Single mutations in a nanobody designed against a Halanaerobium protein

The target is the putative Se/S carrier protein-like domain-containing protein from Halanaerobium.

Target sequence: MKANKEKLILFQSTHHSIKAKNILSNNELKFRTTAVPPVISSDCGSAISTEVELEVLKRLFDKNNILVEAIYSFKKNNGNKEYKKIYNRD

Starting nanobody sequence, numbered sequentially rather than by an antibody scheme: EVQLVESGGGLVQPGRSLTLSCAASGFFSVADVLGWYRQAPGKQRELVAAIHRDLPAYADSVKGRFTISRDNAKNSIYLQMNSLRPEDTALYYCAASNYLRGSKTYWGQGTQVTVSS

The two are predicted to dock like this:
Amino acid sequence: MKANKEKLILFQSTHHSIKAKNILSNNELKFRTTAVPPVISSDCGSAISTEVELEVLKRLFDKNNILVEAIYSFKKNNGNKEYKKIYNRD
Amino acid sequence: EVQLVESGGGLVQPGRSLTLSCAASGFFSVADVLGWYRQAPGKQRELVAAIHRDLPAYADSVKGRFTISRDNAKNSIYLQMNSLRPEDTALYYCAASNYLRGSKTYWGQGTQVTVSS
């Protein structure tokens, strides 16, 4: 059976990323702050990494008016990460 | 360690309803994300519905047709599946995920749902 996979979440602004961290903490959902990988964007900033299911994240962020730019899944392959966008802002 | 046992699967005609049940041998934590996943032949396992505390979330393919619920007194979760379609045919798994100390997911063995004429 597959384990939950880690997701990388990019937000539309630092304001939204801060709100997201607070909401995840208040709901006892583990996450890590990480840098935006250069392969995705050279823009500076931070992203959130978490293993929480996409549908739960979307529902929670929508409920709290947190604007997400994109969400990526990734797998480790020989120590490298391969990213696949799984959610996009309309 | 939590053991999860699904029940309620079976063969049903399109348009009919079915209720899946999942009982746990241990307590669900308030922090747990409880869910139903499914895997059809040749496809990857996908989330169908999840509930965290009292907030449900659904895959787009089942919104409006399926309802997840929980009964904390019975340490159980349920999936009410209405308006079943052949595309809902899959092995359905109950899962409990805890994210407080890393991702730990406990899986049931699955119950088969087959929607066919």
């Amino acid at each position: 059976m597959k384990a939950n996979k880690e997701k990388l979440i990019l937000f539309q602004s630092t304001h939204h990323s801060i709100k997201a961290k607070n909401i995840l903490s208040n709901n006892e959902l583990k996450f890590r702050t990480t840098a935006v990988p250069p392969v995705i964007s050279s823009d500076c900033g931070s992203a959130i990494s978490t293993e929480v299911e996409l549908e739960v994240l979307k529902r929670l962020f929508d409920k709290n008016n947190i604007l997400v730019e994109a969400i990526y899944s990734f797998k480790k392959n020989n120590g490298n990460k391969e990213y696949k966008k799984i959610y996009n802002r309309d | 360690e939590v053991q999860l046992v699904e029940s309620g699967g079976g063969l049903v005609q399109p348009g009919r309803s079915l209720t899946l049940s999942c009982a746990a041998s241990g307590f669900f934590s308030v922090a747990d994300v409880l869910g139903w996943y499914r895997q059809a032949p040749g496809k990857q396992r996908e989330l169908v519905a999840a509930i965290h505390r009292d907030l449900p979330a659904y895959a787009d393919s089942v919104k409006g047709r399926f309802t997840i619920s929980r009964d904390n007194a019975k340490n159980s979760i349920y999936l009410q599946m209405n308006s079943l379609r052949p595309e809902d045919t899959a092995l359905y798994y109950c899962a409990a995920s805890n994210y407080l100390r890393g991702s730990k997911t406990y899986w049931g063995q699955g119950t088969q749902v087959t929607v066919s004429s």

All structures and effects on binding described here are computed predictions, and none has been measured.

The first design carries Pro56→Trp in the binder's CDR2, where the proline backbone forms a hydrogen bond with target Arg59. After this mutation, the binder is predicted to bind about as before. The tryptophan only grazes Arg59, the hydrogen bond disappears, and binder Leu55 loses contact with target Lys63. Neither interaction seems essential. The starting nanobody remains the parent sequence, the best so far, from which each design is made and against which it is judged.

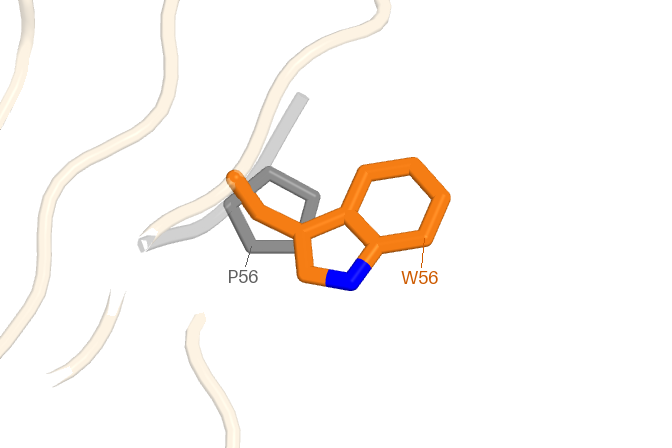
Pro56→Trp is shown with the old side chain in gray and the new one in orange; target residues, blue in these close-ups, are too distant to appear here. Throughout, dashed lines are the polar contacts of just the one model drawn; the text follows the consensus of the predictions, so the two can differ.

Ala57→Lys changes a small CDR2 residue that sits against Glu55, Val56 and Arg59 on a target helix. With lysine here, the binder is predicted to grip the target far worse. No reliable binding pose emerges. The long side chain probably lacks room where the alanine methyl group fits, even with an acidic target residue nearby.

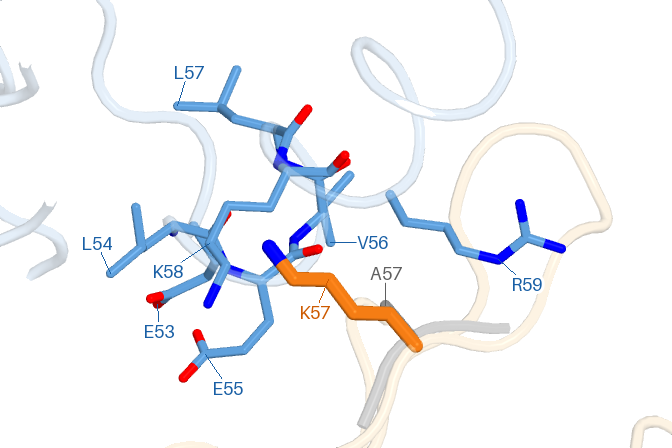
Ala57→Lys is overlaid on the parent pose, beside target residues Glu53 through Arg59.

Tyr99→Leu alters CDR3, where the tyrosine lies against target Leu29, Glu51 and Val52 and forms hydrogen bonds with the backbone of target Lys30 and Glu51. On this prediction, the mutation would make binding much weaker. The binder can no longer be placed with confidence. Leucine is hydrophobic, but presumably cannot replace the broad ring and its hydrogen-bonding hydroxyl.

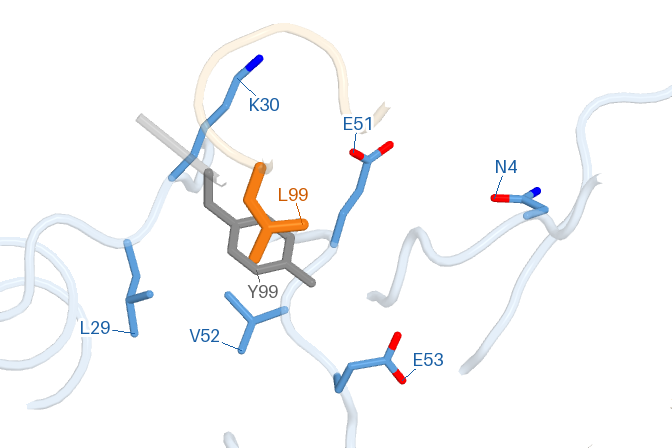
Tyr99→Leu is shown with target Leu29, Lys30, Glu51 and Val52.

Tyr99→Arg puts a positive charge in place of the same ring, next to target Glu51. After this change, the binder is expected to bind far more loosely. Its pose is uncertain, but any attraction to the glutamate appears insufficient to replace aromatic packing on target Leu29 and Val52.

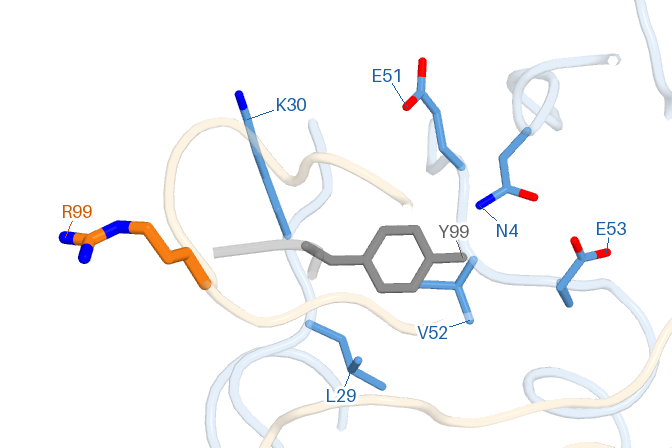
Tyr99→Arg is overlaid on the parent pose, near target Leu29, Glu51, Val52 and Glu53.

Arg101→Trp replaces a CDR3 residue that makes only marginal contact with target Lys30. With tryptophan, the binder is expected to grip the target about the same, and the mutation is not kept. Position 101 now forms a hydrogen bond to Lys30 through its backbone, while the large ring finds no packing partner, which may explain the lack of benefit.

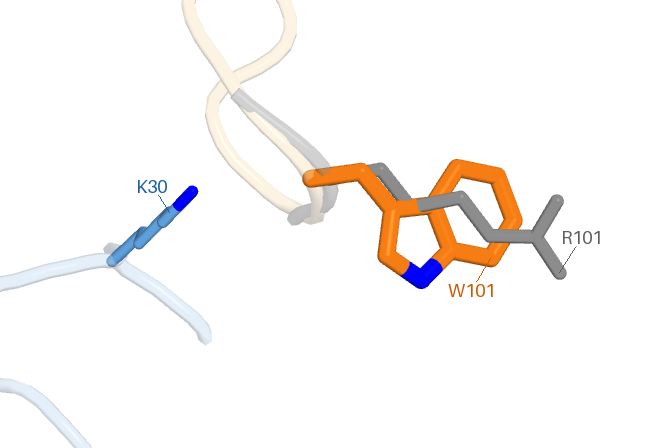
Arg101→Trp is shown beside target Lys30.

Tyr99→Lys exchanges the ring that covers target Leu29, Glu51 and Val52 for a flexible chain ending in an amine. On this prediction, the exchange would make binding much weaker. There is no dependable pose to inspect. Like arginine, lysine offers length and charge where the site seems to need an aromatic surface.

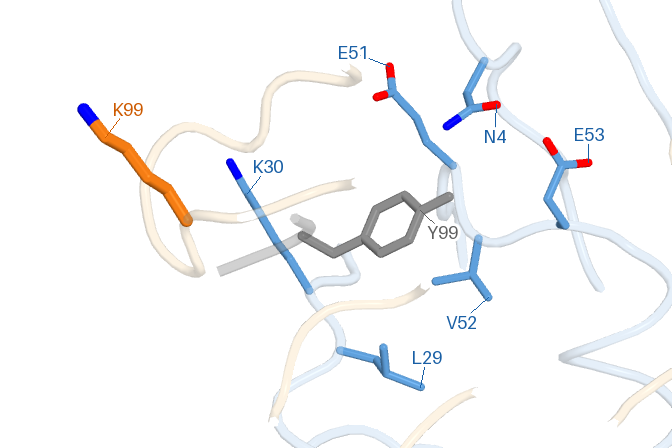
Tyr99→Lys is overlaid on the parent pose, with target Leu29, Lys30, Glu51 and Val52.

Leu100→Val shortens the adjacent CDR3 side chain, which rests on target Glu28. After this mutation, the binder is predicted to bind much more loosely. The modelled complex is too uncertain to assign contacts. Valine may fail to reach Glu28, and its branching close to the backbone could also disturb the loop that positions binder Tyr99.

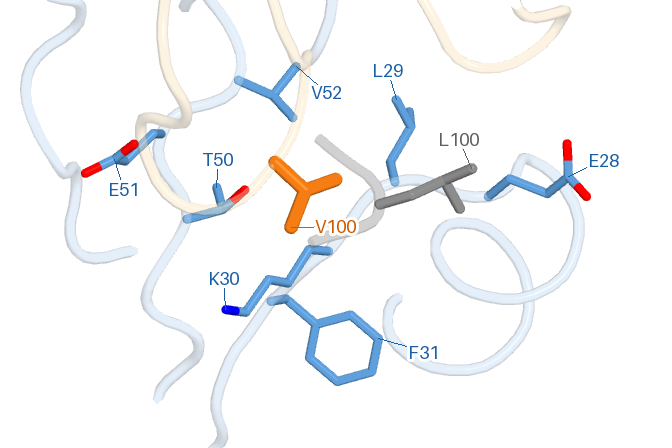
Leu100→Val is overlaid on the parent pose, near target Glu28, Leu29, Lys30 and Glu51.

Leu55→Trp enlarges a CDR2 residue that nestles against Arg59, Leu60 and Lys63 along a target helix. With tryptophan here, the binder is predicted to grip the target worse. Its placement becomes unreliable. Leucine appears to suit a surface made of Leu60 and the nonpolar stems of the two basic residues, whereas an indole ring may be too bulky.

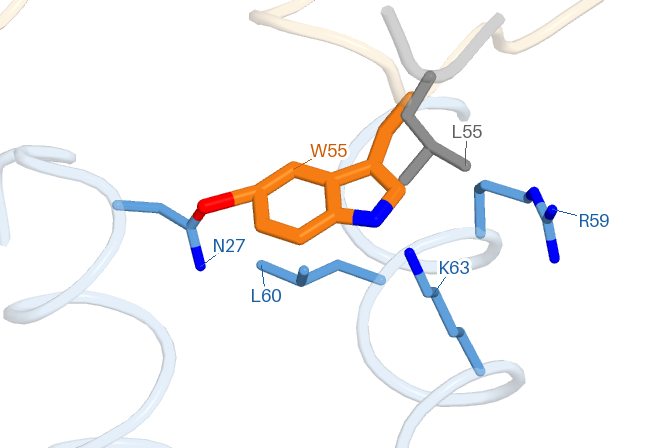
Leu55→Trp is shown with target Asn27, Arg59, Leu60 and Lys63.

Ala57→Glu introduces a negative charge where alanine meets target Glu55, Val56 and Arg59. On this prediction, glutamate would make binding far weaker. No trustworthy pose results. Repulsion from Glu55 could contribute, but the similar outcome with lysine points to limited space as the shared cause.

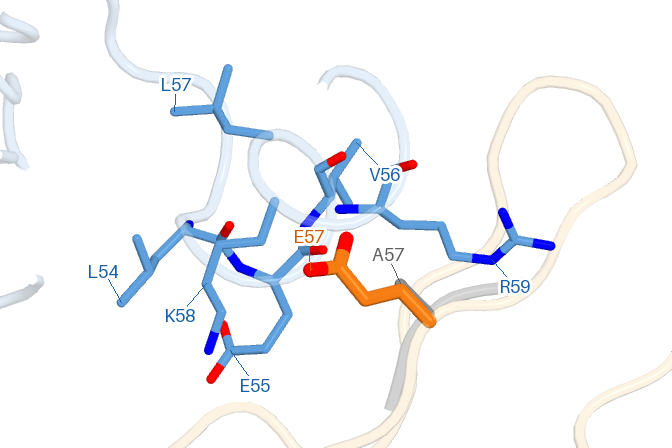
Ala57→Glu is overlaid on the parent pose, beside target residues Leu54 through Arg59.

Gly102→Ala adds a methyl group to a CDR3 residue that scarcely reaches target Lys30. After the addition, the binder is expected to bind much as before, and the parent sequence is unchanged. Alanine makes the same faint contact, suggesting that the loop tolerates a small side chain here without gaining from it.

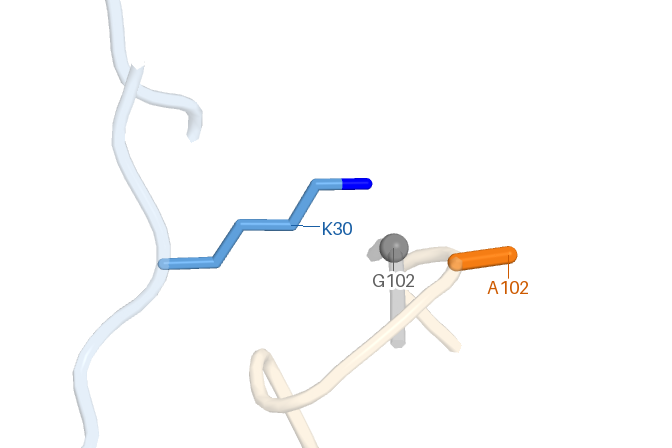
Gly102→Ala is shown beside target Lys30.

Tyr99→Pro affects both the side chain lying on target Leu29, Glu51 and Val52 and the backbone that pairs with target Lys30. With proline, the binder is expected to grip the target far worse. The prediction does not settle on a convincing pose. Loss of the tyrosine side chain, common to all the substitutions here, is the simplest explanation, although proline's constrained backbone and missing amide hydrogen may add to the cost.

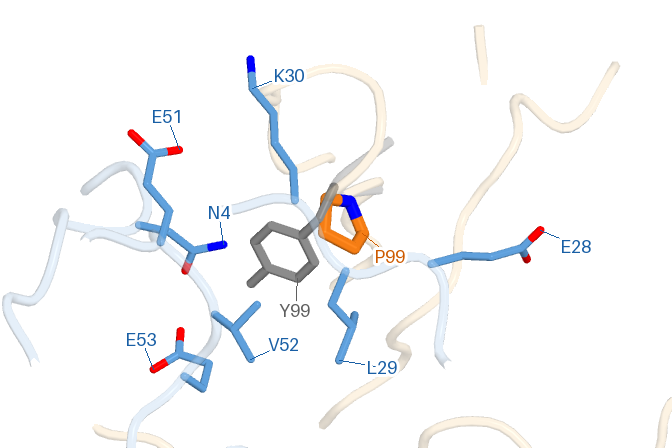
Tyr99→Pro is overlaid on the parent pose, near target Leu29, Lys30, Glu51 and Val52.

Leu100→Arg places a long, basic side chain where leucine contacts target Glu28. On this prediction, the mutation would make binding stronger, and the design becomes the parent sequence. Arg100 keeps the packing against Glu28 and adds a salt bridge to it, while binder Arg53 loses its own salt bridge to that residue. The backbone of binder Ser103 also gains a hydrogen bond to target Glu51. Arginine probably supplies the reach that valine lacks, together with a complementary charge.

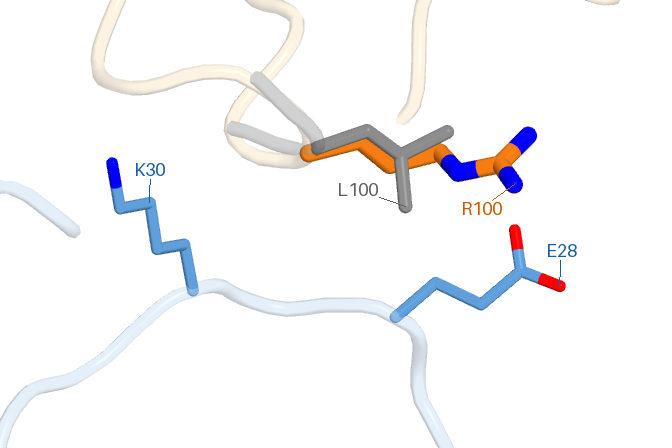
Leu100→Arg is shown with target Glu28 and Lys30.

Leu55→Tyr, made with Arg100 in place, brings an aromatic ring to the leucine's site against target Arg59, Leu60 and Lys63. After this mutation, the binder is predicted to bind far more loosely. Its contacts cannot be read with confidence. Taken with the tryptophan result, this suggests that the helix surface accommodates a compact aliphatic group better than a large, rigid ring.

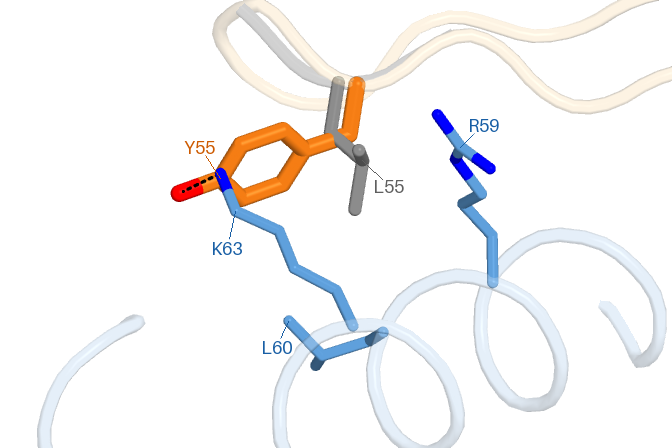
Leu55→Tyr is shown with target Arg59, Leu60 and Lys63.

Arg101→Gly removes the side chain from the CDR3 residue that brushes target Lys30. With glycine, the binder is predicted to grip the target about the same, so arginine stays. A backbone hydrogen bond to Lys30 appears, while binder Tyr37 loses its packing on target Ala3, and binder Ser103 and Thr105 lose hydrogen bonds to target Glu51 and Asn4, respectively. Since arginine, tryptophan and glycine perform alike, this side chain probably contributes little.

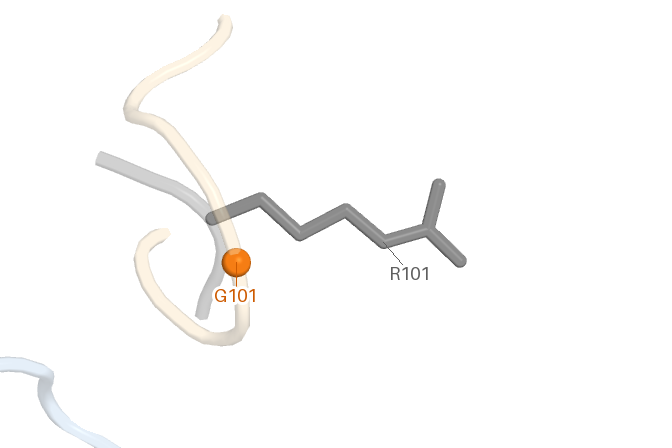
Arg101→Gly is shown with no target residue near enough to be drawn.

Tyr58→Leu changes a CDR2 residue at the fringe of the interface, in slight contact with target Glu55. On this prediction, leucine would make binding weaker. It touches Glu55 just as lightly, so the contacts do not explain the result.

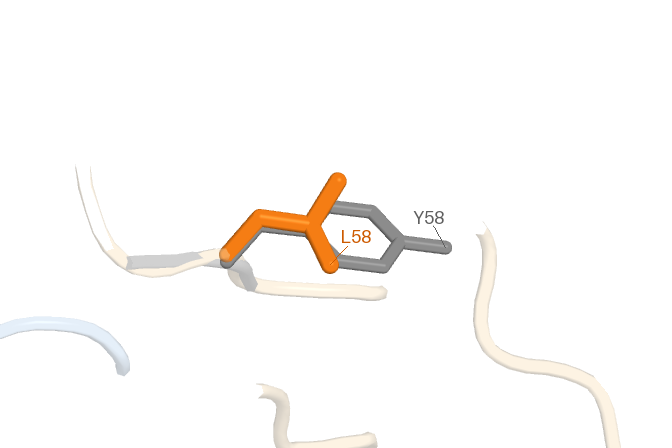
Tyr58→Leu is shown without target residues, as none lies close enough.

Asp32→Asn removes a negative charge from a CDR1 residue that only just reaches target Glu28. After this mutation, the binder is predicted to bind more tightly, and Asn32 joins Arg100 in the parent sequence. The asparagine forms a hydrogen bond with the backbone of Glu28, although the bonds from the binder's Ser103 backbone to target Glu51 and from binder Thr105 to target Asn4 are lost. An amide can donate a hydrogen bond where a carboxylate cannot, and it probably also relieves repulsion from the glutamate.

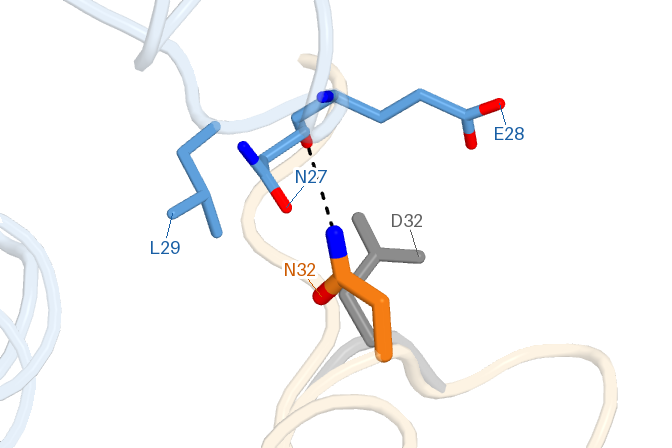
Asp32→Asn is shown with target Asn27, Glu28 and Leu29.

His52→Leu replaces a CDR2 histidine that contacts target Asn27 and Leu29 and forms a hydrogen bond with the Asn27 backbone. With leucine, the binder is expected to grip the target better, and the mutation is kept. Leu52 gives up the hydrogen bond but retains both packing contacts and extends them to target Val56 and Leu60. Binder Asn32 now bonds to the Asn27 backbone, and binder Ser103 gains a hydrogen bond to target Lys5. The largely hydrophobic patch seems better matched by leucine, with Asn32 taking over the polar role.

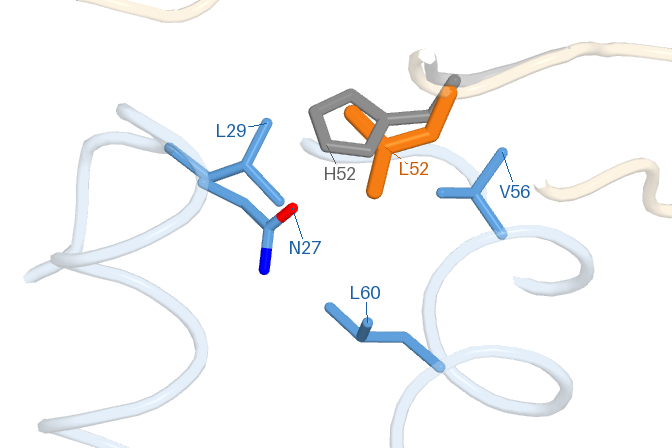
His52→Leu is shown with target Asn27, Leu29, Val56 and Leu60.

The best design overall combines Asp32→Asn + His52→Leu + Leu100→Arg. It is predicted to bind far better than the starting nanobody, and its interface is modelled with confidence.

Final sequence: EVQLVESGGGLVQPGRSLTLSCAASGFFSVANVLGWYRQAPGKQRELVAAILRDLPAYADSVKGRFTISRDNAKNSIYLQMNSLRPEDTALYYCAASNYRRGSKTYWGQGTQVTVSS

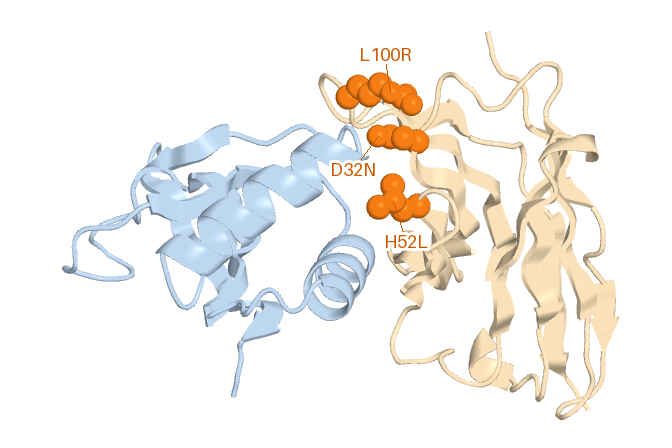
The final complex is shown with the target in pale blue, the binder in pale orange and the side chains that differ from the start as orange spheres.

The predictions favor a binder that covers the target's hydrophobic residues Leu29, Val52, Val56 and Leu60 with closely fitting side chains. On this nanobody, that means tyrosine at position 99, leucine at 52 and 55, and a small residue, alanine, at 57. Around target Asn27 and Glu28, they favor a neutral hydrogen-bond donor at binder position 32 and a long, positively charged side chain at 100. Binder Arg53 also forms a salt bridge with Glu28 in the final model. The binder's Tyr37 and Leu47 contact target Glu53, and its Ser103 bonds to target Lys5 and Glu51, but these supporting positions are untested by mutation.

The changes to avoid in the binder are replacing Tyr99, placing large aromatic rings at 55, putting long charged residues at 57 and shortening position 100 to valine. Tyr58 is also preferred to leucine, despite its slight contact. The substitutions tried at binder positions 56, 101 and 102 are tolerated but bring no predicted gain.